Q: A glutamate on one of the target's strands is hydrogen-bonded to a stretch of nanobody backbone. The target is the ribonuclease E inhibitor RraB from a Chloroflexota bacterium: MGWLFRKKPAASGTAAMDSMVLGQLHKAGSDLAQPHEVDNFLYFPDETTARLAADRLRTSSNTVDVAPGAKGRDWCLKAVVVVIPTPQNIAEMRARMEAVAHALKGDYDGWGAPIVPKP

The starting nanobody is: QVQLQESGGGLVQAGGSLRLSCAASGSTFSIDIMGWYRQAPGKQRELVAHSGLAGITNYADSVKGRFTISRDNAKNTVYLQMNSLKPEDTAVYYCNAALAPRPPEYDDYWGQGTQVTVSS

How do they meet?

A: That glutamate is the target's Glu37, held by CDR2, while CDR1 and CDR3 lie against nearby strands. Numbering is sequential along each chain, not an antibody scheme. All structures and outcomes here are computed, so they are plausible but untested.

Q: What about serine in place of Phe29, methionine in place of Ser30 and leucine in place of Ile33?

A: In CDR1, Phe29 rests on the target's Asp65, Val66, Ala67, Cys76 and Lys78, Ser30 hydrogen-bonds to Asp65, and Ile33 meets Pro114. Computed binding falls sharply, with no reliable pose. Losing both a broad ring and a hydroxyl probably unseats the loop.

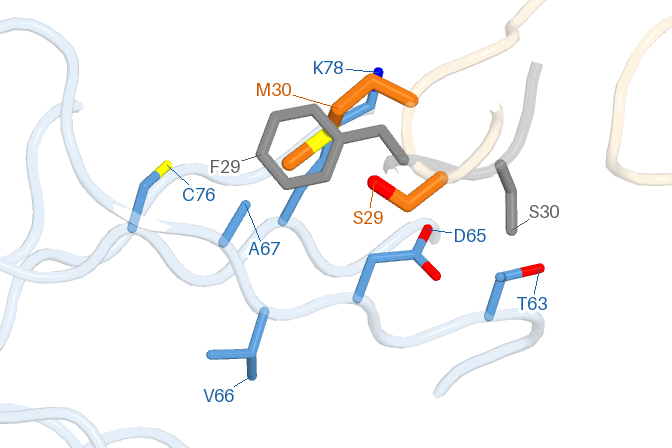
Serine 29 and methionine 30 overlaid on the baseline pose near target Asp65 and Lys78, with old side chains gray, new ones orange and target residues blue. Here and below, any dashes link polar atoms that lie close in one sampled model; the text follows the consensus of the predictions, so the two can differ.

Q: And serine in place of Leu53, methionine in place of Ala100 and glycine in place of Arg102?

A: Leu53 makes a backbone hydrogen bond to the target's Glu37. In CDR3, Ala100 grazes target Trp3, Asp39, Phe41 and Lys78, and Arg102 leans on Ala70. The calculation strongly disfavors this variant. It has no dependable placement, so contacts cannot explain why.

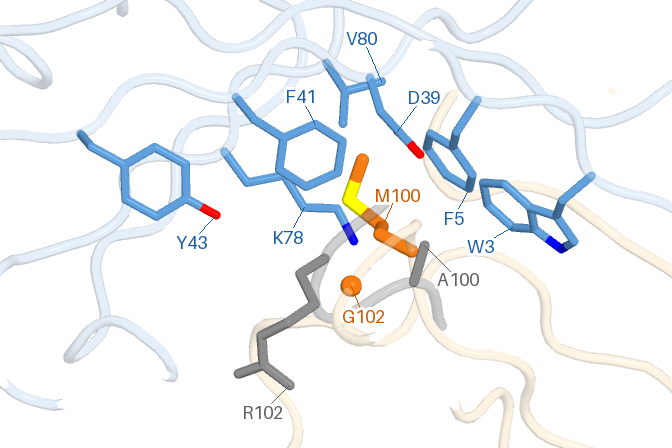
Methionine 100 and glycine 102 overlaid near target Asp39 and Phe41.

Q: Alanine in place of Ile33, glutamine in place of Ala54 and isoleucine in place of Pro103?

A: Ile33 covers the target's Pro114, Ala54 sits against Glu37 with a backbone hydrogen bond, and Pro103 touches Phe5 and Phe41. The variant underperforms badly in silico, its pose uncertain. Alanine may cover too little, and glutamine may crowd CDR2.

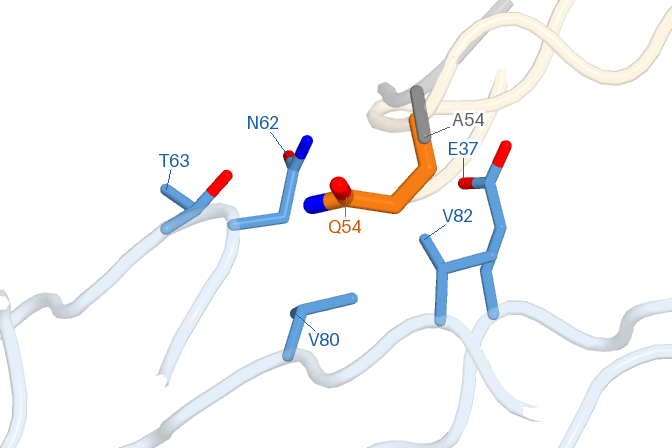
Glutamine 54 overlaid near target Glu37 and Asn62.

Q: What of proline in place of Phe29 and leucine in place of Gly55?

A: Phe29 spans the target's Asp65 to Ala67, and Gly55's backbone bonds to Glu37. The pair is predicted to be highly deleterious, and no clear pose emerges. Proline removes the aromatic surface, while leucine may resist a backbone shape that glycine allows.

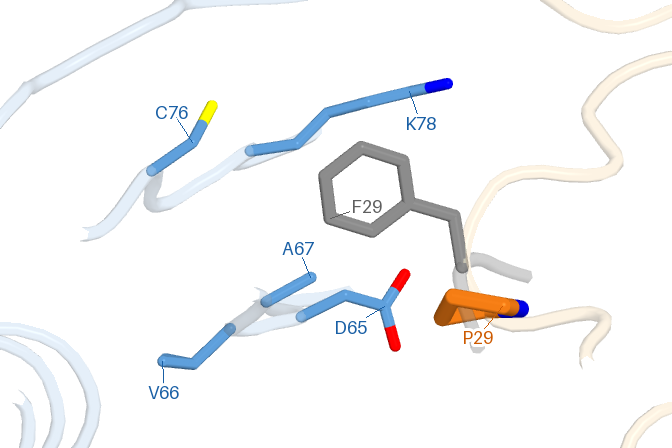
Proline 29 overlaid near target Val66 and Cys76.

Q: Phenylalanine in place of Ile33, with aspartate in place of Gly52?

A: Ile33 lies on the target's Pro114, and Gly52 just brushes Glu37. Computed binding drops steeply, leaving the arrangement unresolved. An acid beside Glu37 could be repelled, and the ring may fit poorly.

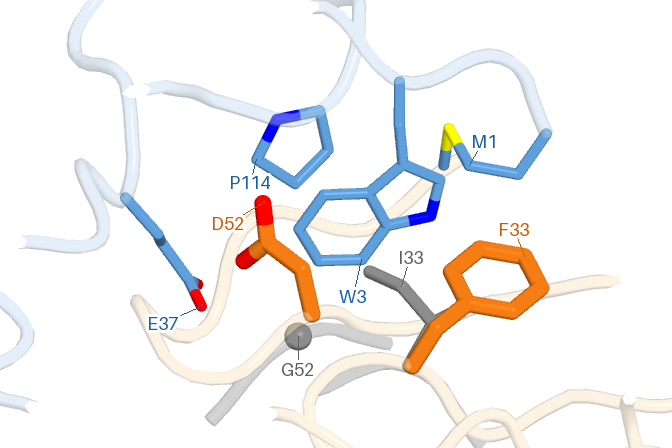
Phenylalanine 33 and aspartate 52 overlaid near target Glu37 and Pro114.

Q: How about leucine in place of Phe29, threonine in place of Ser30 and lysine in place of Ala98?

A: Phe29 and Ser30 share the target's Asp65, and Ala98 skims Trp3. This variant underperforms in silico, though less severely than those before it. Its pose is also doubtful, but keeping a hydrophobe and a hydroxyl in CDR1 may soften the loss.

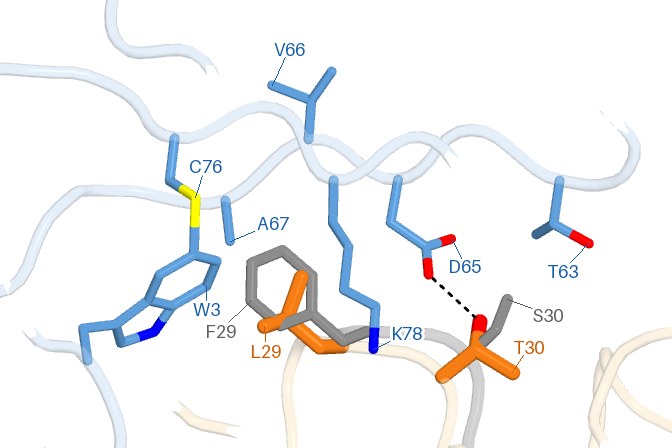
Leucine 29 and threonine 30 near target Asp65 and Ala67.

Q: Asparagine in place of Asp32, serine in place of Ala100 and valine in place of Pro103?

A: Asp32 forms a salt bridge with the target's Lys78, though it also sits near the like-charged Asp39. Ala100 and Pro103 border target Phe41. The set is heavily disfavored by the calculation, with no trustworthy pose. Any relief from repulsion may not repay the lost bridge.

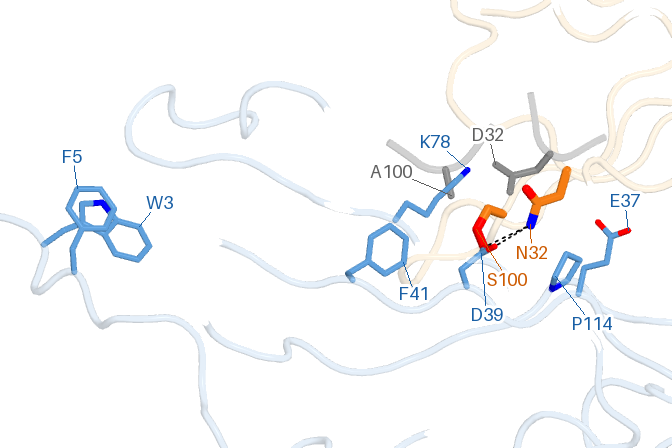
Asparagine 32 and serine 100 near target Asp39 and Lys78.

Q: Arginine in place of Gly52, isoleucine in place of Pro103 and alanine in place of Pro104?

A: Gly52 is beside the target's Glu37, Pro103 meets Phe5 and Phe41, and Pro104 has no lasting partner. A large loss of binding is computed, without a settled pose. Arginine complements glutamate's charge but may lack room, and removing both prolines could loosen CDR3.

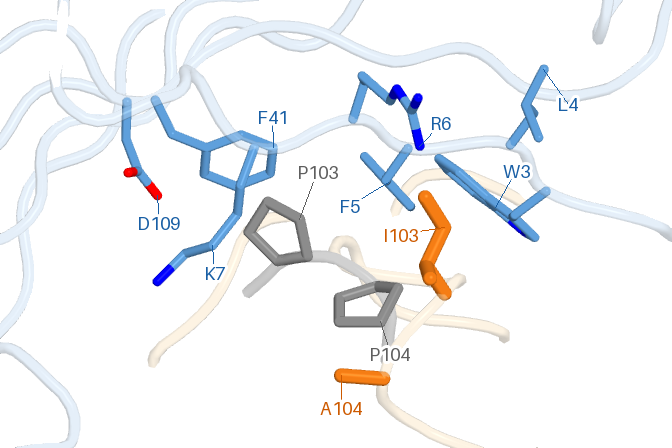
Isoleucine 103 and alanine 104 overlaid near target Phe5 and Phe41.

Q: Threonine in place of Gly52, aspartate in place of Ala98 and glutamate in place of Tyr106?

A: Gly52 and Ala98 lightly touch the target's Glu37 and Trp3, respectively, and Tyr106 makes no consistent contact. The change is predicted to be very deleterious, and placement is uncertain. Acidic, basic and neutral replacements at 52 have all accompanied losses, hinting at limited space.

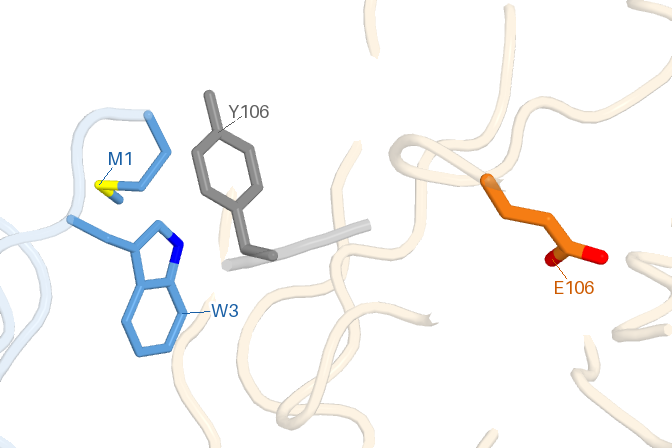
Glutamate 106 overlaid near target Met1 and Trp3.

Q: What about glycine in place of Ser30, valine in place of Ile31 and glycine in place of Ala100?

A: Ser30 bonds to the target's Asp65, Ile31 has no regular partner, and Ala100 is at the edge of Phe41. Computed binding goes far down, with no credible pose. The missing hydroxyl and more flexible loops are possible causes.

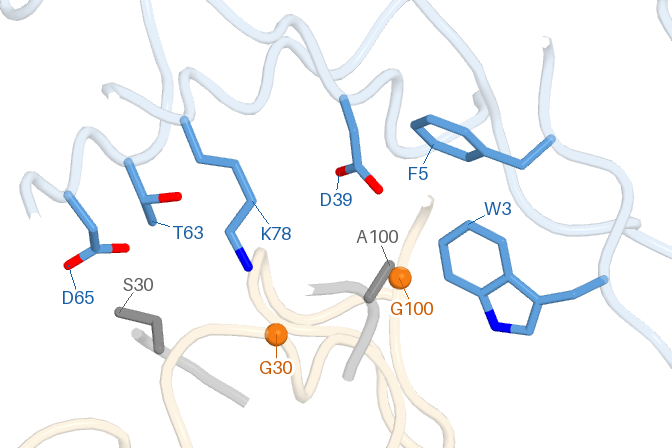
Glycines 30 and 100 near target Asp65 and Asp39.

Q: Leucine in place of Pro101 and glycine in place of Arg102?

A: Pro101 grazes the target's Phe41, and Arg102 rests on Ala70. The calculation strongly favors this variant, which becomes the baseline. Both new residues only skim target Phe41 and Tyr43, but the nanobody's Ala100 now packs against Phe41. A freer CDR3 probably settles better, though neither mutation is tested alone.

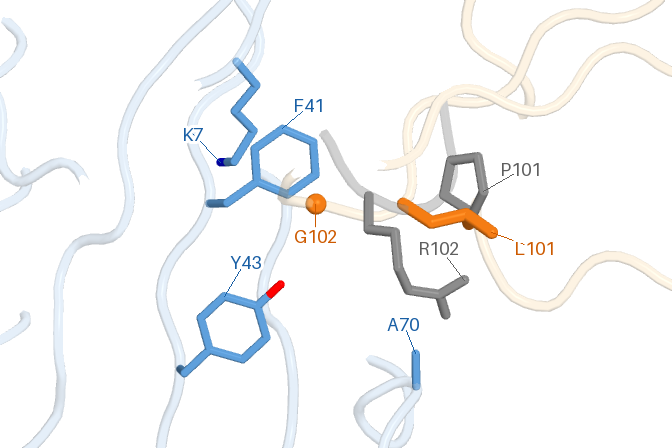
Leucine 101 and glycine 102 near target Phe41 and Tyr43.

Q: From there, glutamine in place of Asp32 and tyrosine in place of Ala54?

A: Asp32 pairs with the target's Lys78, and Ala54 nestles against Glu37. The variant falls far short of the baseline in silico, its pose undetermined. Glutamine gives up the charge, and tyrosine may be too bulky.

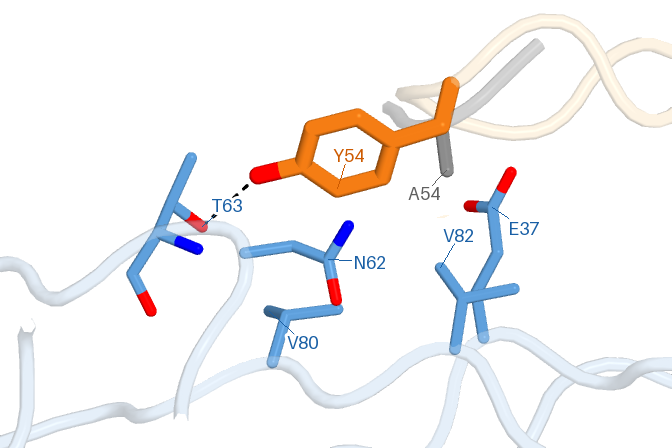
Tyrosine 54 near target Glu37 and Val80.

Q: Threonine in place of Ser30 and glutamine in place of Pro103?

A: Ser30 bonds to the target's Asp65, and Pro103 now lies against Asp109. Computed binding goes down markedly, with no firm pose. Threonine keeps the hydroxyl, so its added methyl or the loss of proline's rigidity may be responsible.

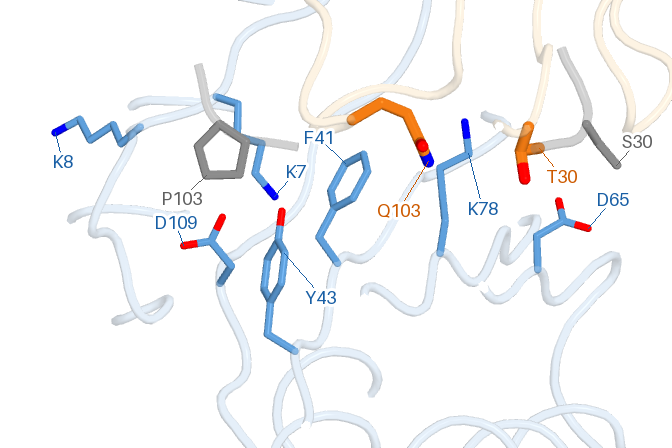
Threonine 30 and glutamine 103 overlaid near target Asp65 and Asp109.

Q: And tyrosine in place of both Asp32 and Ala100?

A: Asp32 bridges to the target's Lys78, while Ala100 packs against Phe41 and bonds to Lys78 through its backbone. These mutations are strongly disfavored by the calculation, and the pose is unreliable. The rings could crowd the lysine while stripping away its charged partner.

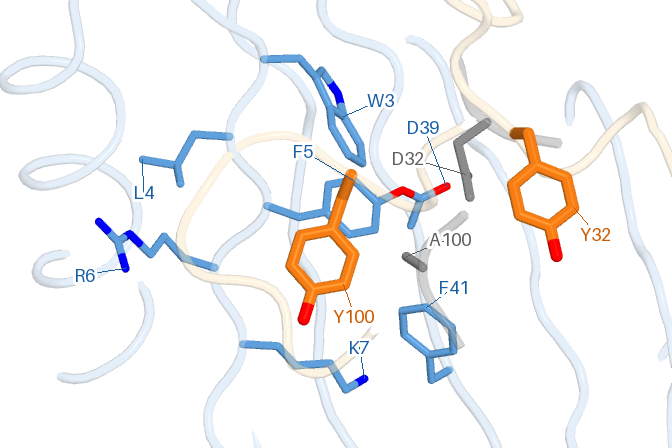
Tyrosines 32 and 100 overlaid near target Asp39 and Phe41.

Q: Glycine in place of Ser30 and asparagine in place of Tyr106?

A: Ser30 holds the target's Asp65, and in this baseline Tyr106 lies on Phe5 and Arg6. The prediction is severely deleterious, with no convincing placement. Losing a hydroxyl and an aromatic surface likely weakens separate parts of the interface.

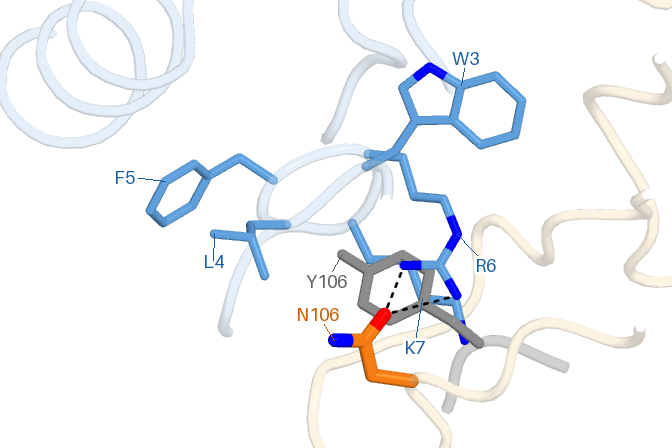
Asparagine 106 near target Phe5 and Arg6.

Q: Leucine in place of both Thr28 and Phe29, plus glutamine in place of Pro103?

A: Thr28 brushes the target's Ala67, Phe29 covers the patch around Val66, and Pro103 meets Asp109. The variant greatly underperforms in silico and lacks a clear pose. Leucine may not match the ring's flat coverage, although glutamine 103 has also appeared in another losing variant.

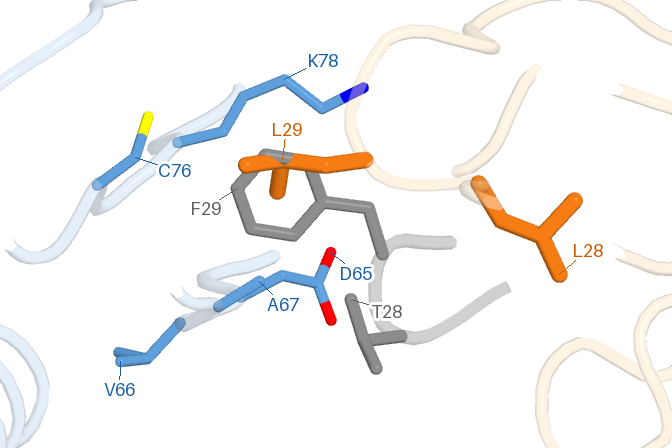
Leucines 28 and 29 near target Ala67 and Cys76.

Q: Isoleucine in place of Leu53, methionine in place of Ala100 and glutamine in place of Asp108?

A: Leu53 and Ala100 make backbone hydrogen bonds to the target's Glu37 and Lys78, respectively. Ala100 also touches Phe41, and Asp108 has no stable contact. The set is predicted to be beneficial and becomes the baseline.

Both bonds survive. Ile53 adds packing on target Thr63 and Val80, Met100 extends to Asp39 and Gly112, and Gln108 still has no steady partner. Fuller packing plausibly explains the gain. Met100 and Gly102 also appeared in the losing variant with Ser53, which casts suspicion on that serine, though the backgrounds differ.

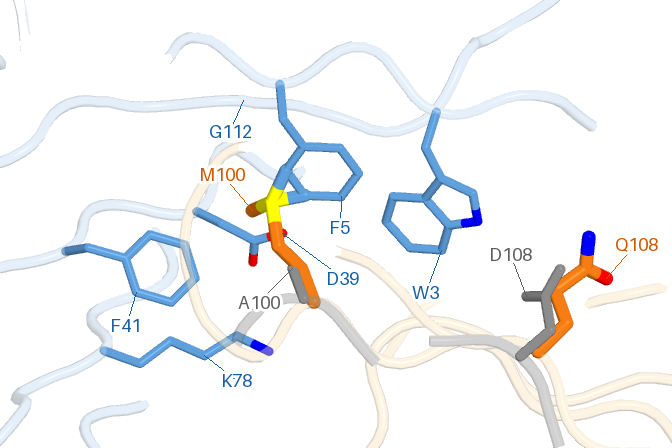
Methionine 100 and glutamine 108, with target Asp39, Phe41 and Gly112.

Q: Proline in place of Asp32, leucine in place of Ile56 and tyrosine in place of Leu99?

A: Asp32 pairs with the target's Lys78, which Leu99 grazes. Ile56 lies along Pro35, His36 and Glu37, bonding to the last through its backbone. Computed binding goes down substantially, and the pose changes. Leu56 keeps those contacts, and Pro32 meets target Trp3. Tyr99 hydrogen-bonds to Asp39 and packs on Trp3 and Gly112 through Pro114. These additions apparently cannot offset the lost salt bridge and altered placement.

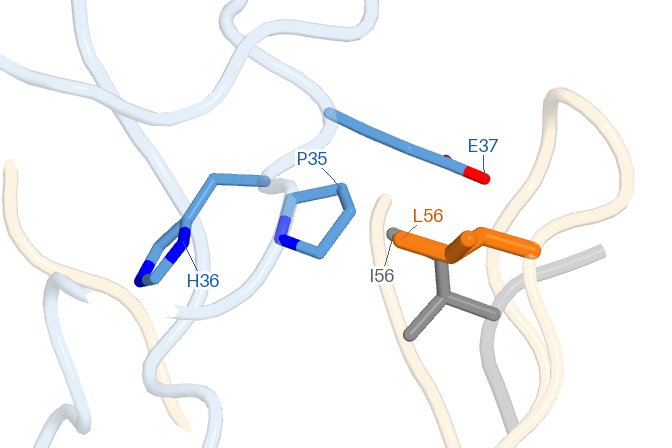
Leucine 56 beside target Pro35, His36 and Glu37.

Q: Alanine in place of Met100, serine in place of Leu101 and arginine in place of Gly102?

A: Met100 packs on the target's Asp39, Phe41 and Gly112, and the other two skim Phe41 and Tyr43. The change is predicted to be neutral, so the baseline stays. Ala100 loses the packing but keeps the backbone bond to target Lys78, while Ser101 and Arg102 touch as lightly as their predecessors. Methionine and glycine thus seem dispensable here, suggesting that the earlier gains owe more to installing Ile53 and removing Pro101.

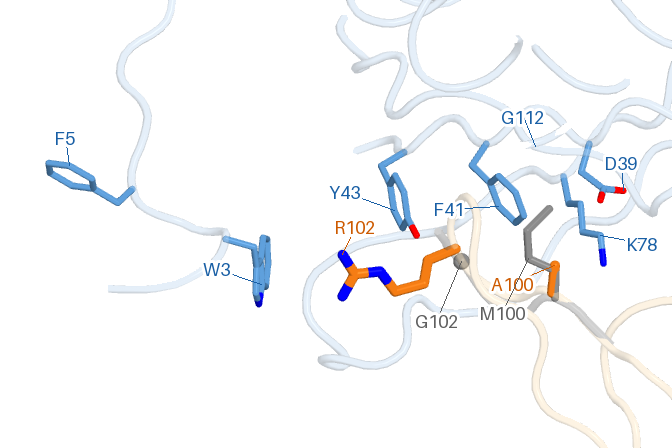
Alanine 100 and arginine 102 near target Phe41 and Lys78.

Q: Which design comes out best overall?

A: The one carrying Ile53, Met100, Leu101, Gly102 and Gln108. It far outperforms the start in silico, with moderate confidence in its interface. Its sequence is: QVQLQESGGGLVQAGGSLRLSCAASGSTFSIDIMGWYRQAPGKQRELVAHSGIAGITNYADSVKGRFTISRDNAKNTVYLQMNSLKPEDTAVYYCNAALMLGPPEYDQYWGQGTQVTVSS

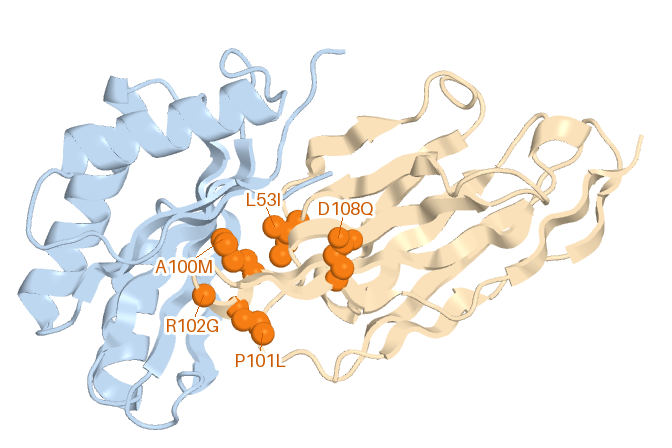
The final complex, target pale blue and nanobody pale orange, with side chains that differ from the start as orange spheres.

Q: What does this target want from a binder?

A: The predictions favor CDR2 backbone hydrogen bonds to the target's Glu37, with small residues at nanobody positions 52, 54 and 55 and a branched hydrophobe at 53 reaching target Thr63 and Val80. In CDR1 they favor aromatic Phe29 over the target's Val66 patch, Ser30's hydroxyl at Asp65, acidic Asp32 opposite Lys78, and aliphatic Ile33 on Pro114.

In CDR3 they favor alanine or methionine at 100, with its backbone bonded to target Lys78, and leucine or serine over proline at 101. Pro103 near target Phe41 and Tyr106 on Phe5 appear worth keeping. They disfavor bulk at the small CDR2 positions, removing Asp32's charge, and replacing Phe29 or Ser30. Because every mutation came with others, each of these preferences is an inference.